Nanobody designs against a bacterial MPN domain

The surface covered by the nanobody lay along the edge of a β-sheet in a bacterial MPN domain-containing protein, taking in the neighbouring loops and a short helix. All structures and binding outcomes here were computed, and none was measured.

Target sequence: MDTANALIERQIISIGTLNASLVHPREVFEPAIALRAAGIIAAHNHPSGNVEPSQDDLAITKRLAEAGKIMGIGLTDHVILGKNEFLSFKNKGLI

Starting nanobody: QVQLQESGGGLVQAGGSLRLSCAASGRSISEYAMGWFRQAPGKEREFVAAILGRTGITKYVDSVKGRFTISRDNSKNTVYLEMNSLKPEDTAVYYCGATGEKARVRLDAGGFDYWGQGTQVTVSS

A model of the two together, with the target as the first chain:
């Protein structure tokens, strides 16, 4: 972003290949706080290439959603990137 | 229902560039996962790139990563494919496709419901 102090409506946060036990909300939300974003979209890929949510994916999504509610920076979607498909948590009703 | 019209195809020398456009009407592209596919003679239609309408998240087939860029302009209801560093193996009819955003969006021809007419891209060596 070249414009100082601009409010970003949503910040896409790439988590990479998830290890949910190593992902902490303070690190995920730091860019959104720094940029004064109103929300985040989390995205990550699975090494297998399929998009079925793991238990770790469900747990971290819940944690990020809860943290976002407290901070006023909502988790608007979590998207899993597979080899041949996308999966949206919002559209699946998981957030 | 959404209607799709491709344009921008043509003949180009290897190493050259083209920009394809897919103008949509009837519905907003923000309601769809939008994609580009291509079909070379004697081959099946293959996935090239997609952009999710709500989030703007993109995906590319490996053979075009770093060379092709999918983008959109919601105010013009149009999706683009910027193709750079074109190779003869990129020669194909390119199709714009759309499918409603769902929990899972498959990135093959069977996963898309609406199609344009196609535009020919020919890359000479």

Numbering ran sequentially along each chain rather than by an antibody scheme. CDR2 of the binder lay over target I12, I41, V79 and F86, while CDR3 paired backbone to backbone with target N84, F86 and S88. All replacements were made in the binder, each on the current lead, which at first was the starting nanobody.

Design 1. A50Y and V105K replaced an alanine that grazed target F86 and a valine that shared a backbone hydrogen bond with it. The variant was predicted to associate far less readily than the current lead. No reliable pose emerged. Added bulk or charge beside the aromatic ring may have been responsible.

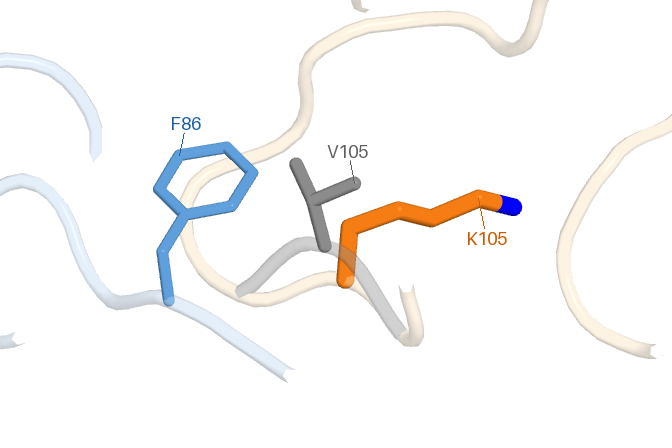
V105K beside target F86, with the old side chain gray, the new one orange and target residues blue. Dashes in these pictures mark polar contacts in a single prediction; the text counts only contacts that most of the models share.

Design 2. K102D and R104K altered two CDR3 positions. K102 had a backbone hydrogen bond to target N91, while R104 lay against target V51 and L87 and formed salt bridges with E52 and E85. The pair was predicted to bind less tightly. The pose was uncertain, but both replacements may have suited this acidic patch poorly, one adding negative charge and the other losing arginine's broad bonding group.

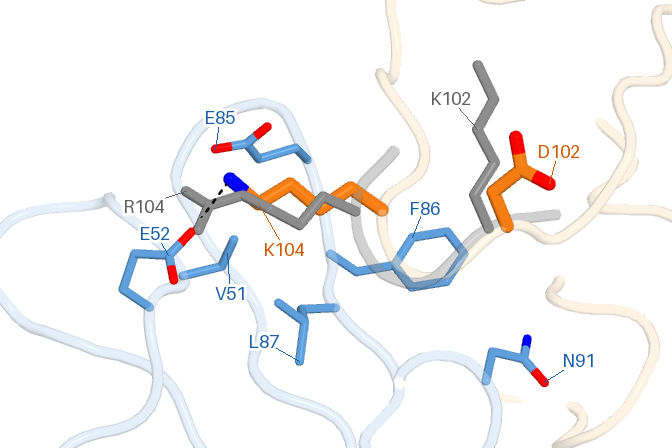
R104K and K102D with target E52, E85, L87 and N91.

Design 3. L52M and T55F changed the CDR2 residues resting on target F86 and I41, respectively. In the modelled complex, the variant bound far less favorably and had no dependable placement. A phenyl ring may have been too large for the threonine's site, though the methionine could also have contributed.

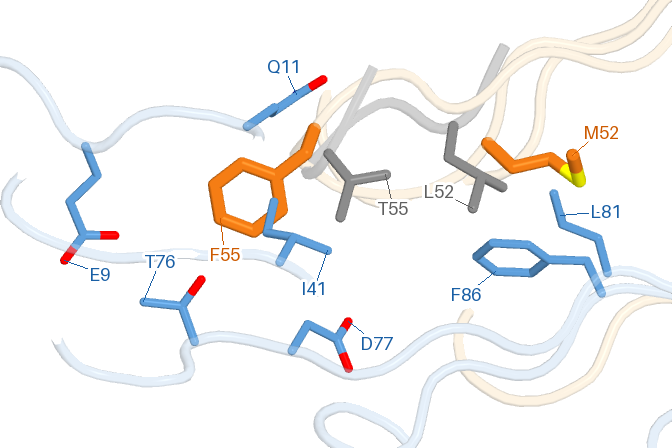
T55F and L52M with target I41, D77, L81 and F86.

Design 4. A103T and L107F enlarged two backbone-pairing residues. A103 bonded to target S88 and touched K92, and L107 bonded to target N84 and touched N84, E85 and F86. The target was predicted to be engaged worse than by the current lead. With no trustworthy pose, crowding of the paired strand was only a possible explanation.

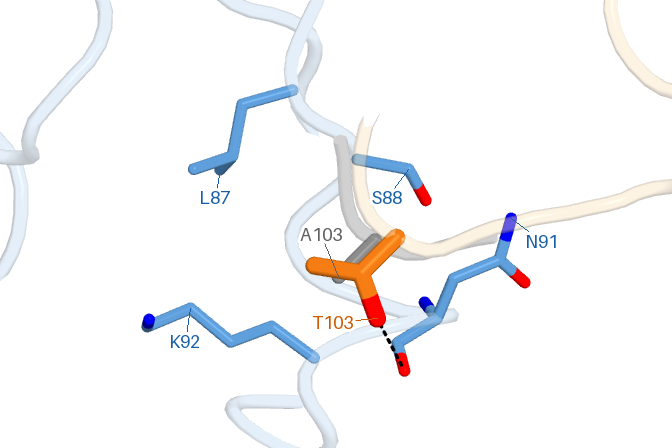
A103T with target L87, S88, N91 and K92.

Design 5. K59M and R104Y removed two positive charges. K59 had touched target F86 and hydrogen-bonded to the G82 backbone, and R104 had bridged target E52 and E85. The predicted interaction benefited, and this became the current lead. M59 packed against target L81 and F86. Y104 contacted target V51, E52, E85, L87 and K92, hydrogen-bonding to E52 and K92. Binder A33 also gained contact with target F86, and binder I57 with target L81. Broader nonpolar packing probably outweighed the lost salt bridges, although the two replacements were not separated.

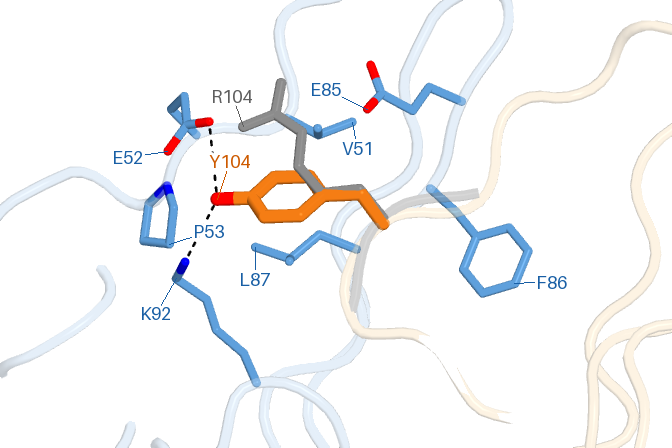
R104Y with target V51, E52, E85, L87 and K92.

Design 6. A33F and I57L replaced a CDR1 alanine touching target F86 and an isoleucine lying on target V79 and L81. The variant was predicted to associate less readily. F33 still touched only F86, while L57 kept V79 but traded L81 for I12. The larger ring found no new partner, and leucine's branching may have fitted the patch less well.

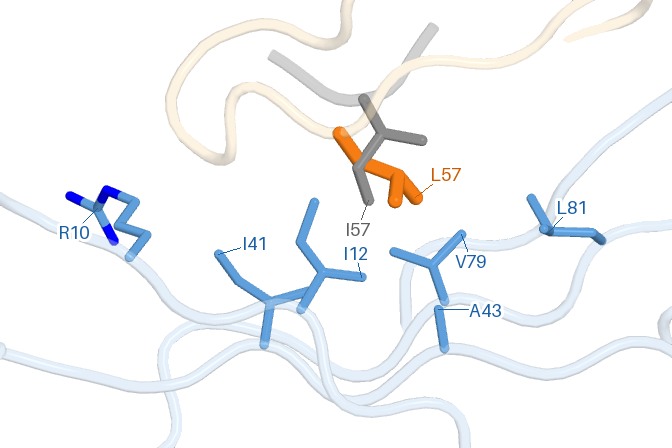
I57L with target I12, V79 and L81.

Design 7. K102S and L107V shortened residues whose backbones bonded to target N91 and N84, respectively; L107 also lay against N84 and F86. The pair was predicted to bind more tightly and was carried forward. Both positions kept these contacts. Binder I57 added target I12 and F86, and binder A103 added target N91, while binder A33 left target F86. Smaller side chains may have let the loops settle closer.

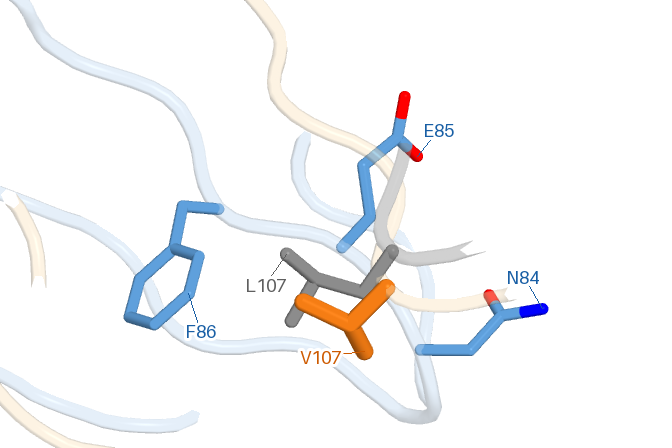
L107V with target N84, E85 and F86.

Design 8. G53V, I57V and A109P changed two positions without steady target contact, along with I57, which touched target I12, V79, L81 and F86. In the modelled complex, the variant bound more favorably, and it became the current lead. V57 kept all those partners but I12, and binder L52 reached target V79. V53 and P109 still made no steady contact. They may have stiffened their loops, but the contacts did not explain the gain.

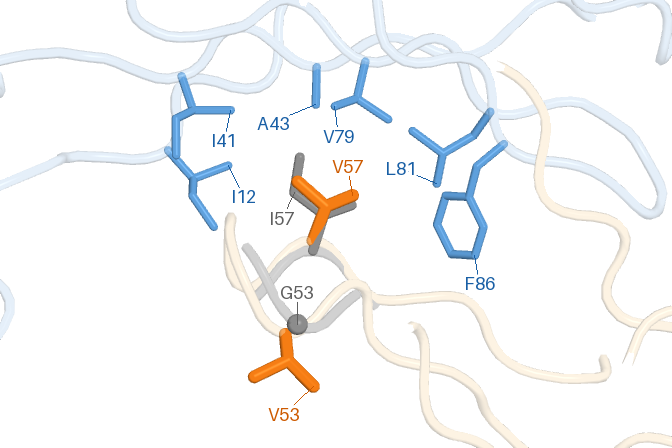
I57V and G53V with target I12, V79, L81 and F86.

Design 9. E101V, Y104M and V107T replaced a glutamate that brushed target N91, the tyrosine bonded to target E52 and K92, and the valine against target N84 and F86. Predicted engagement of the target was far worse, with no reliable pose. Losing tyrosine's hydrogen bonds or placing a hydroxyl beside F86 could each have been costly.

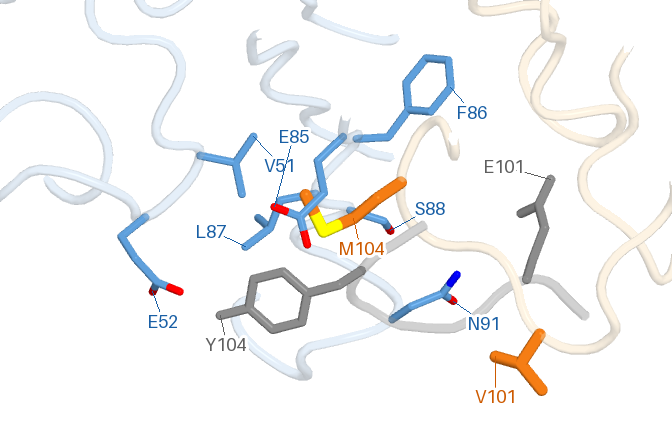
Y104M and E101V overlaid on the earlier design's pose, with target E52, E85, L87 and N91.

Design 10. M59K and Y104R restored the starting residues in place of the methionine on target L81 and F86 and the tyrosine reaching from target V51 to K92. The predicted interaction suffered greatly. K59 bonded to the target G82 and K83 backbones but lost L81. R104 regained salt bridges to target E52 and E85 but lost V51 and K92. The polar bonds apparently did not repay the lost packing.

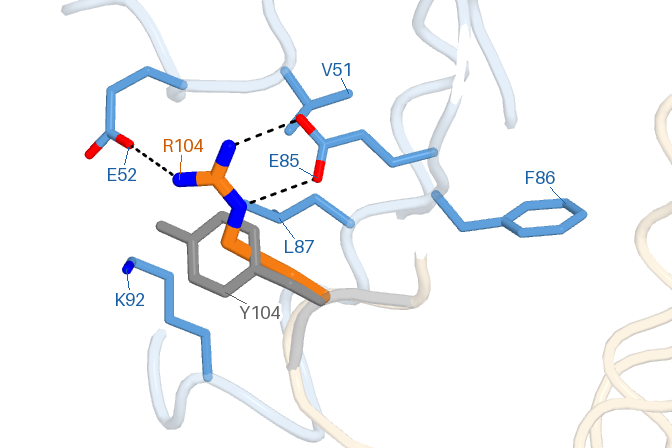
Y104R with target V51, E52, E85, L87 and K92.

Design 11. T55F and V105I enlarged the threonine against target I41 and D77 and the valine that bonded to and packed against target F86. The variant was predicted to associate far less readily and could not be placed with confidence. This second appearance of T55F, with a different partner, again suggested limited room at position 55.

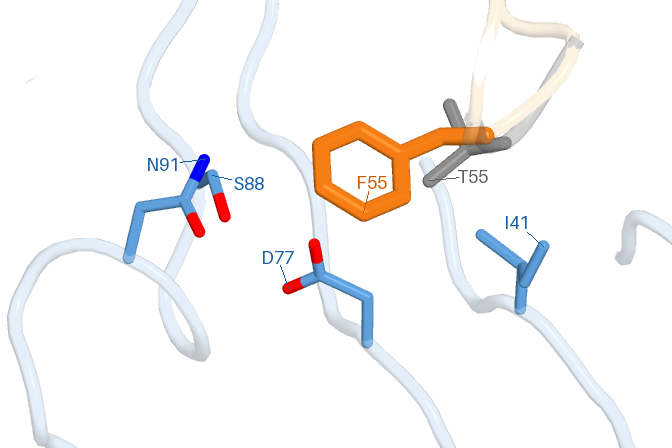
T55F overlaid on the earlier design's pose, with target I41 and D77.

Design 12. A50P, Y104D and V107K replaced two residues touching target F86 and the tyrosine lying against target E52 and E85. Predicted binding was far less tight, and the pose was unresolved. Aspartate could have repelled the glutamates, lysine brought charge to a nonpolar contact, and proline could have distorted the binder's strand.

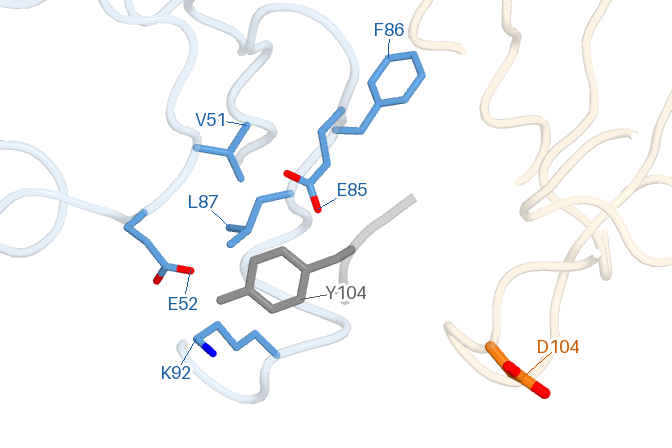
Y104D overlaid on the earlier design's pose, with target E52, E85 and K92.

Design 13. M59K and A103P changed the methionine on target L81 and F86 and the alanine that bonded to target S88 and touched N91 and K92. In the modelled complex, the variant bound less favorably. P103 kept the alanine's contacts, whereas K59 again exchanged L81 for bonds to the G82 and K83 backbones. Binder Y104 and R106 both lost their packing on target E85. Lysine seemed the likelier cause, though not tested alone.

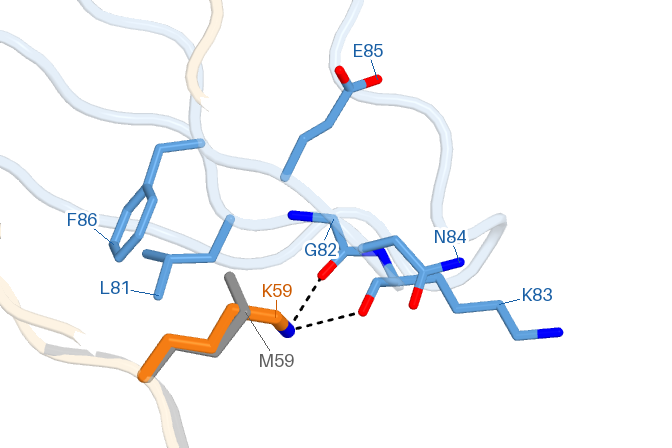
M59K with target L81, G82, K83 and F86.

Design 14. V53G, M59K and V107L restored three starting residues. V53 had no steady contact, M59 lay on target L81 and F86, and V107 on target N84 and F86. The target was predicted to be engaged worse. K59 retained both partners, added target K83 and bonded to the G82 backbone. L107 reached target E85, which binder Y104 and R106 no longer packed against. Since L81 contact survived, lysine's charge near this greasy patch and K83 may have mattered more than its reach.

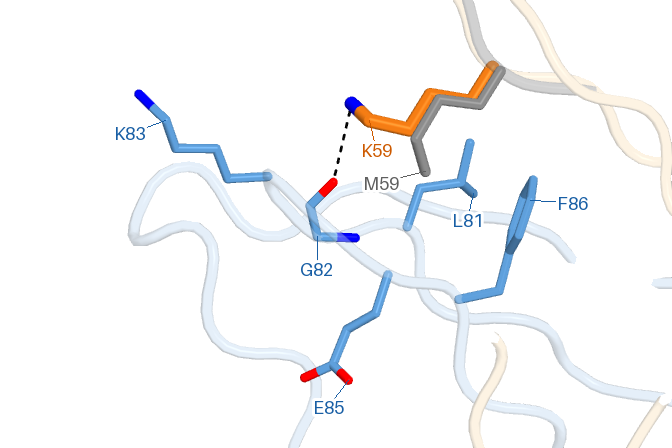
M59K with target L81, G82, K83, E85 and F86.

Design 15. T55F and M59V replaced the threonine on target I41 and D77 and the methionine on target L81 and F86. The predicted interaction suffered badly, and no credible pose was found. Valine may have been too short, but every design carrying T55F had fared similarly.

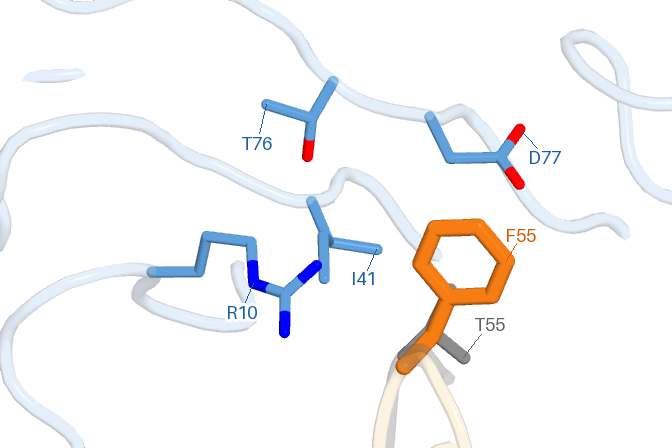
T55F overlaid on the earlier design's pose, with target R10, I41, T76 and D77.

Design 16. T55H and A103M enlarged the threonine beside target I41 and D77 and the alanine beside target S88, N91 and K92. The variant was predicted to associate far less readily, without a dependable pose. A polar ring at 55 did no better than a nonpolar one, which pointed toward size, though M103 could also have crowded the target's helix.

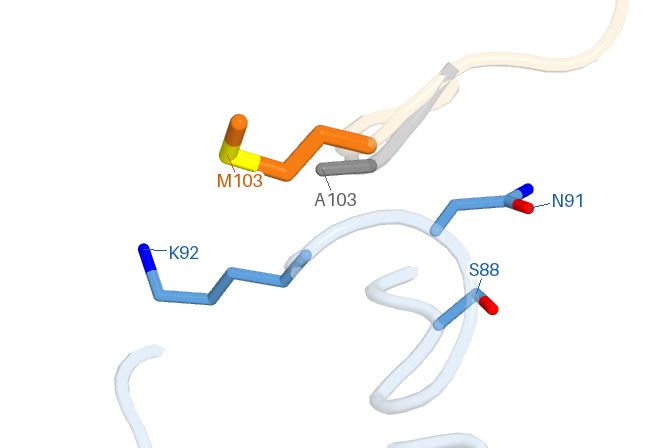
A103M with target S88, N91 and K92.

Design 17. S102R and Y104R replaced the serine whose backbone bonded to target N91 and the tyrosine bonded to target E52 and K92. The pair was predicted to bind about as tightly, and the current lead was retained. R102 only skimmed target S88 and N91, while R104 bridged target E52 and E85 and touched L87. Arginine at 104 thus seemed workable, which suggested that M59K accounted for much of the loss in design 10, unless R102 compensated here.

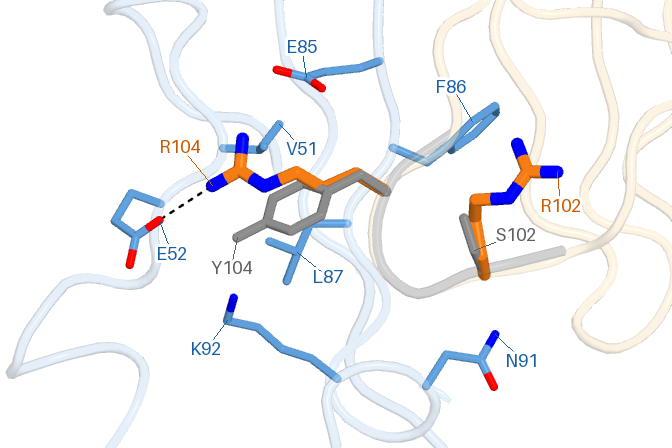
Y104R and S102R with target E52, E85, L87 and N91.

Design 18. V105N and R106L changed the valine paired with target F86 and the arginine resting on target E85. In the models, the variant bound far less favorably and had no reliable pose. The replacements may have reversed a useful match by putting a polar group beside the ring and a nonpolar one beside the acid.

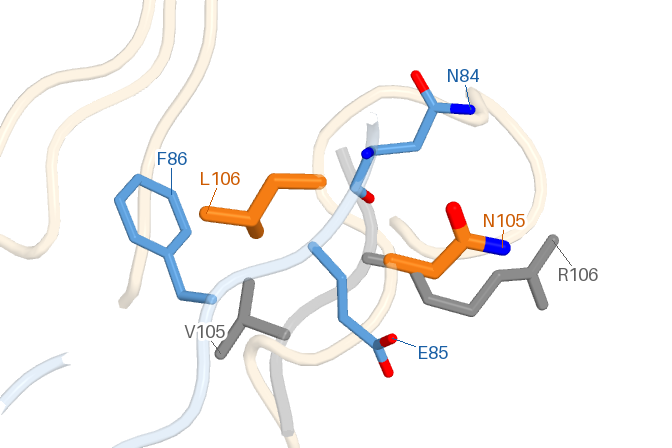
V105N and R106L overlaid on the earlier design's pose, with target N84, E85 and F86.

Design 19. S102Y and Y104F replaced the serine at target N91 and the tyrosine hydrogen-bonded to target E52 and K92. Predicted engagement was far worse, and the placement was uncertain. Phenylalanine lacked the hydroxyl for those bonds, though a ring at 102 might also have interfered.

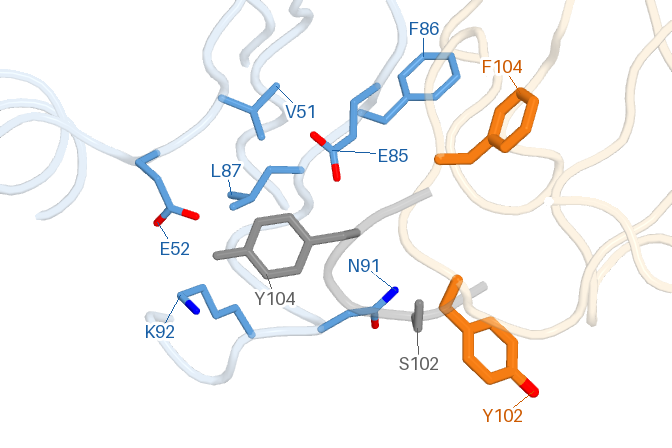
Y104F and S102Y overlaid on the earlier design's pose, with target E52, L87, N91 and K92.

The best overall was design 8, carrying G53V, I57V, K59M, K102S, R104Y, L107V and A109P. It had a confidently modelled interface and was predicted to bind far better than the starting nanobody.

Final sequence: QVQLQESGGGLVQAGGSLRLSCAASGRSISEYAMGWFRQAPGKEREFVAAILVRTGVTMYVDSVKGRFTISRDNSKNTVYLEMNSLKPEDTAVYYCGATGESAYVRVDPGGFDYWGQGTQVTVSS

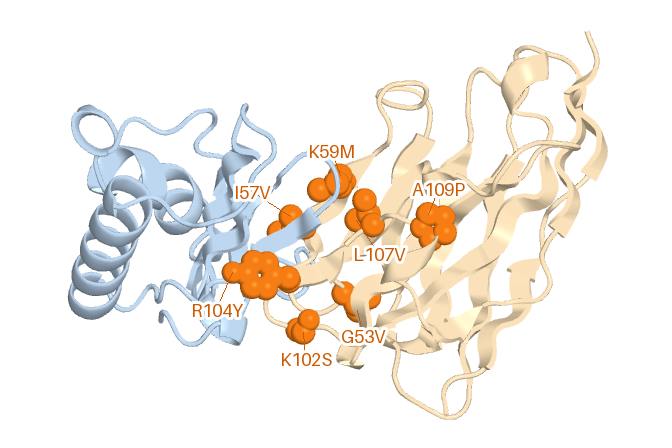
The whole final complex, with the target pale blue, the binder pale orange and side chains that differ from the start as orange spheres.

The predictions favored a binder that covered target V79, L81 and F86 with modest nonpolar side chains, here A50, L52, V57 and M59. They also favored a CDR3 paired along the target's edge strand, with compact A103, V105 and V107 bonding to target S88, F86 and N84, and the S102 backbone reaching target N91. At binder position 104, they favored a large side chain able to both pack and bond near target E52, E85 and L87: tyrosine, or possibly arginine. The best design also kept binder R54 in a salt bridge with target D77, a small T55 against target I41, and R106 against target E85.

Because replacements always came in groups, the cautions remained inferences. The predictions disfavored rings at binder position 55, a return to lysine at 59, larger residues at 103, charged or polar side chains at 105 and 107, and acidic or purely nonpolar residues at 104.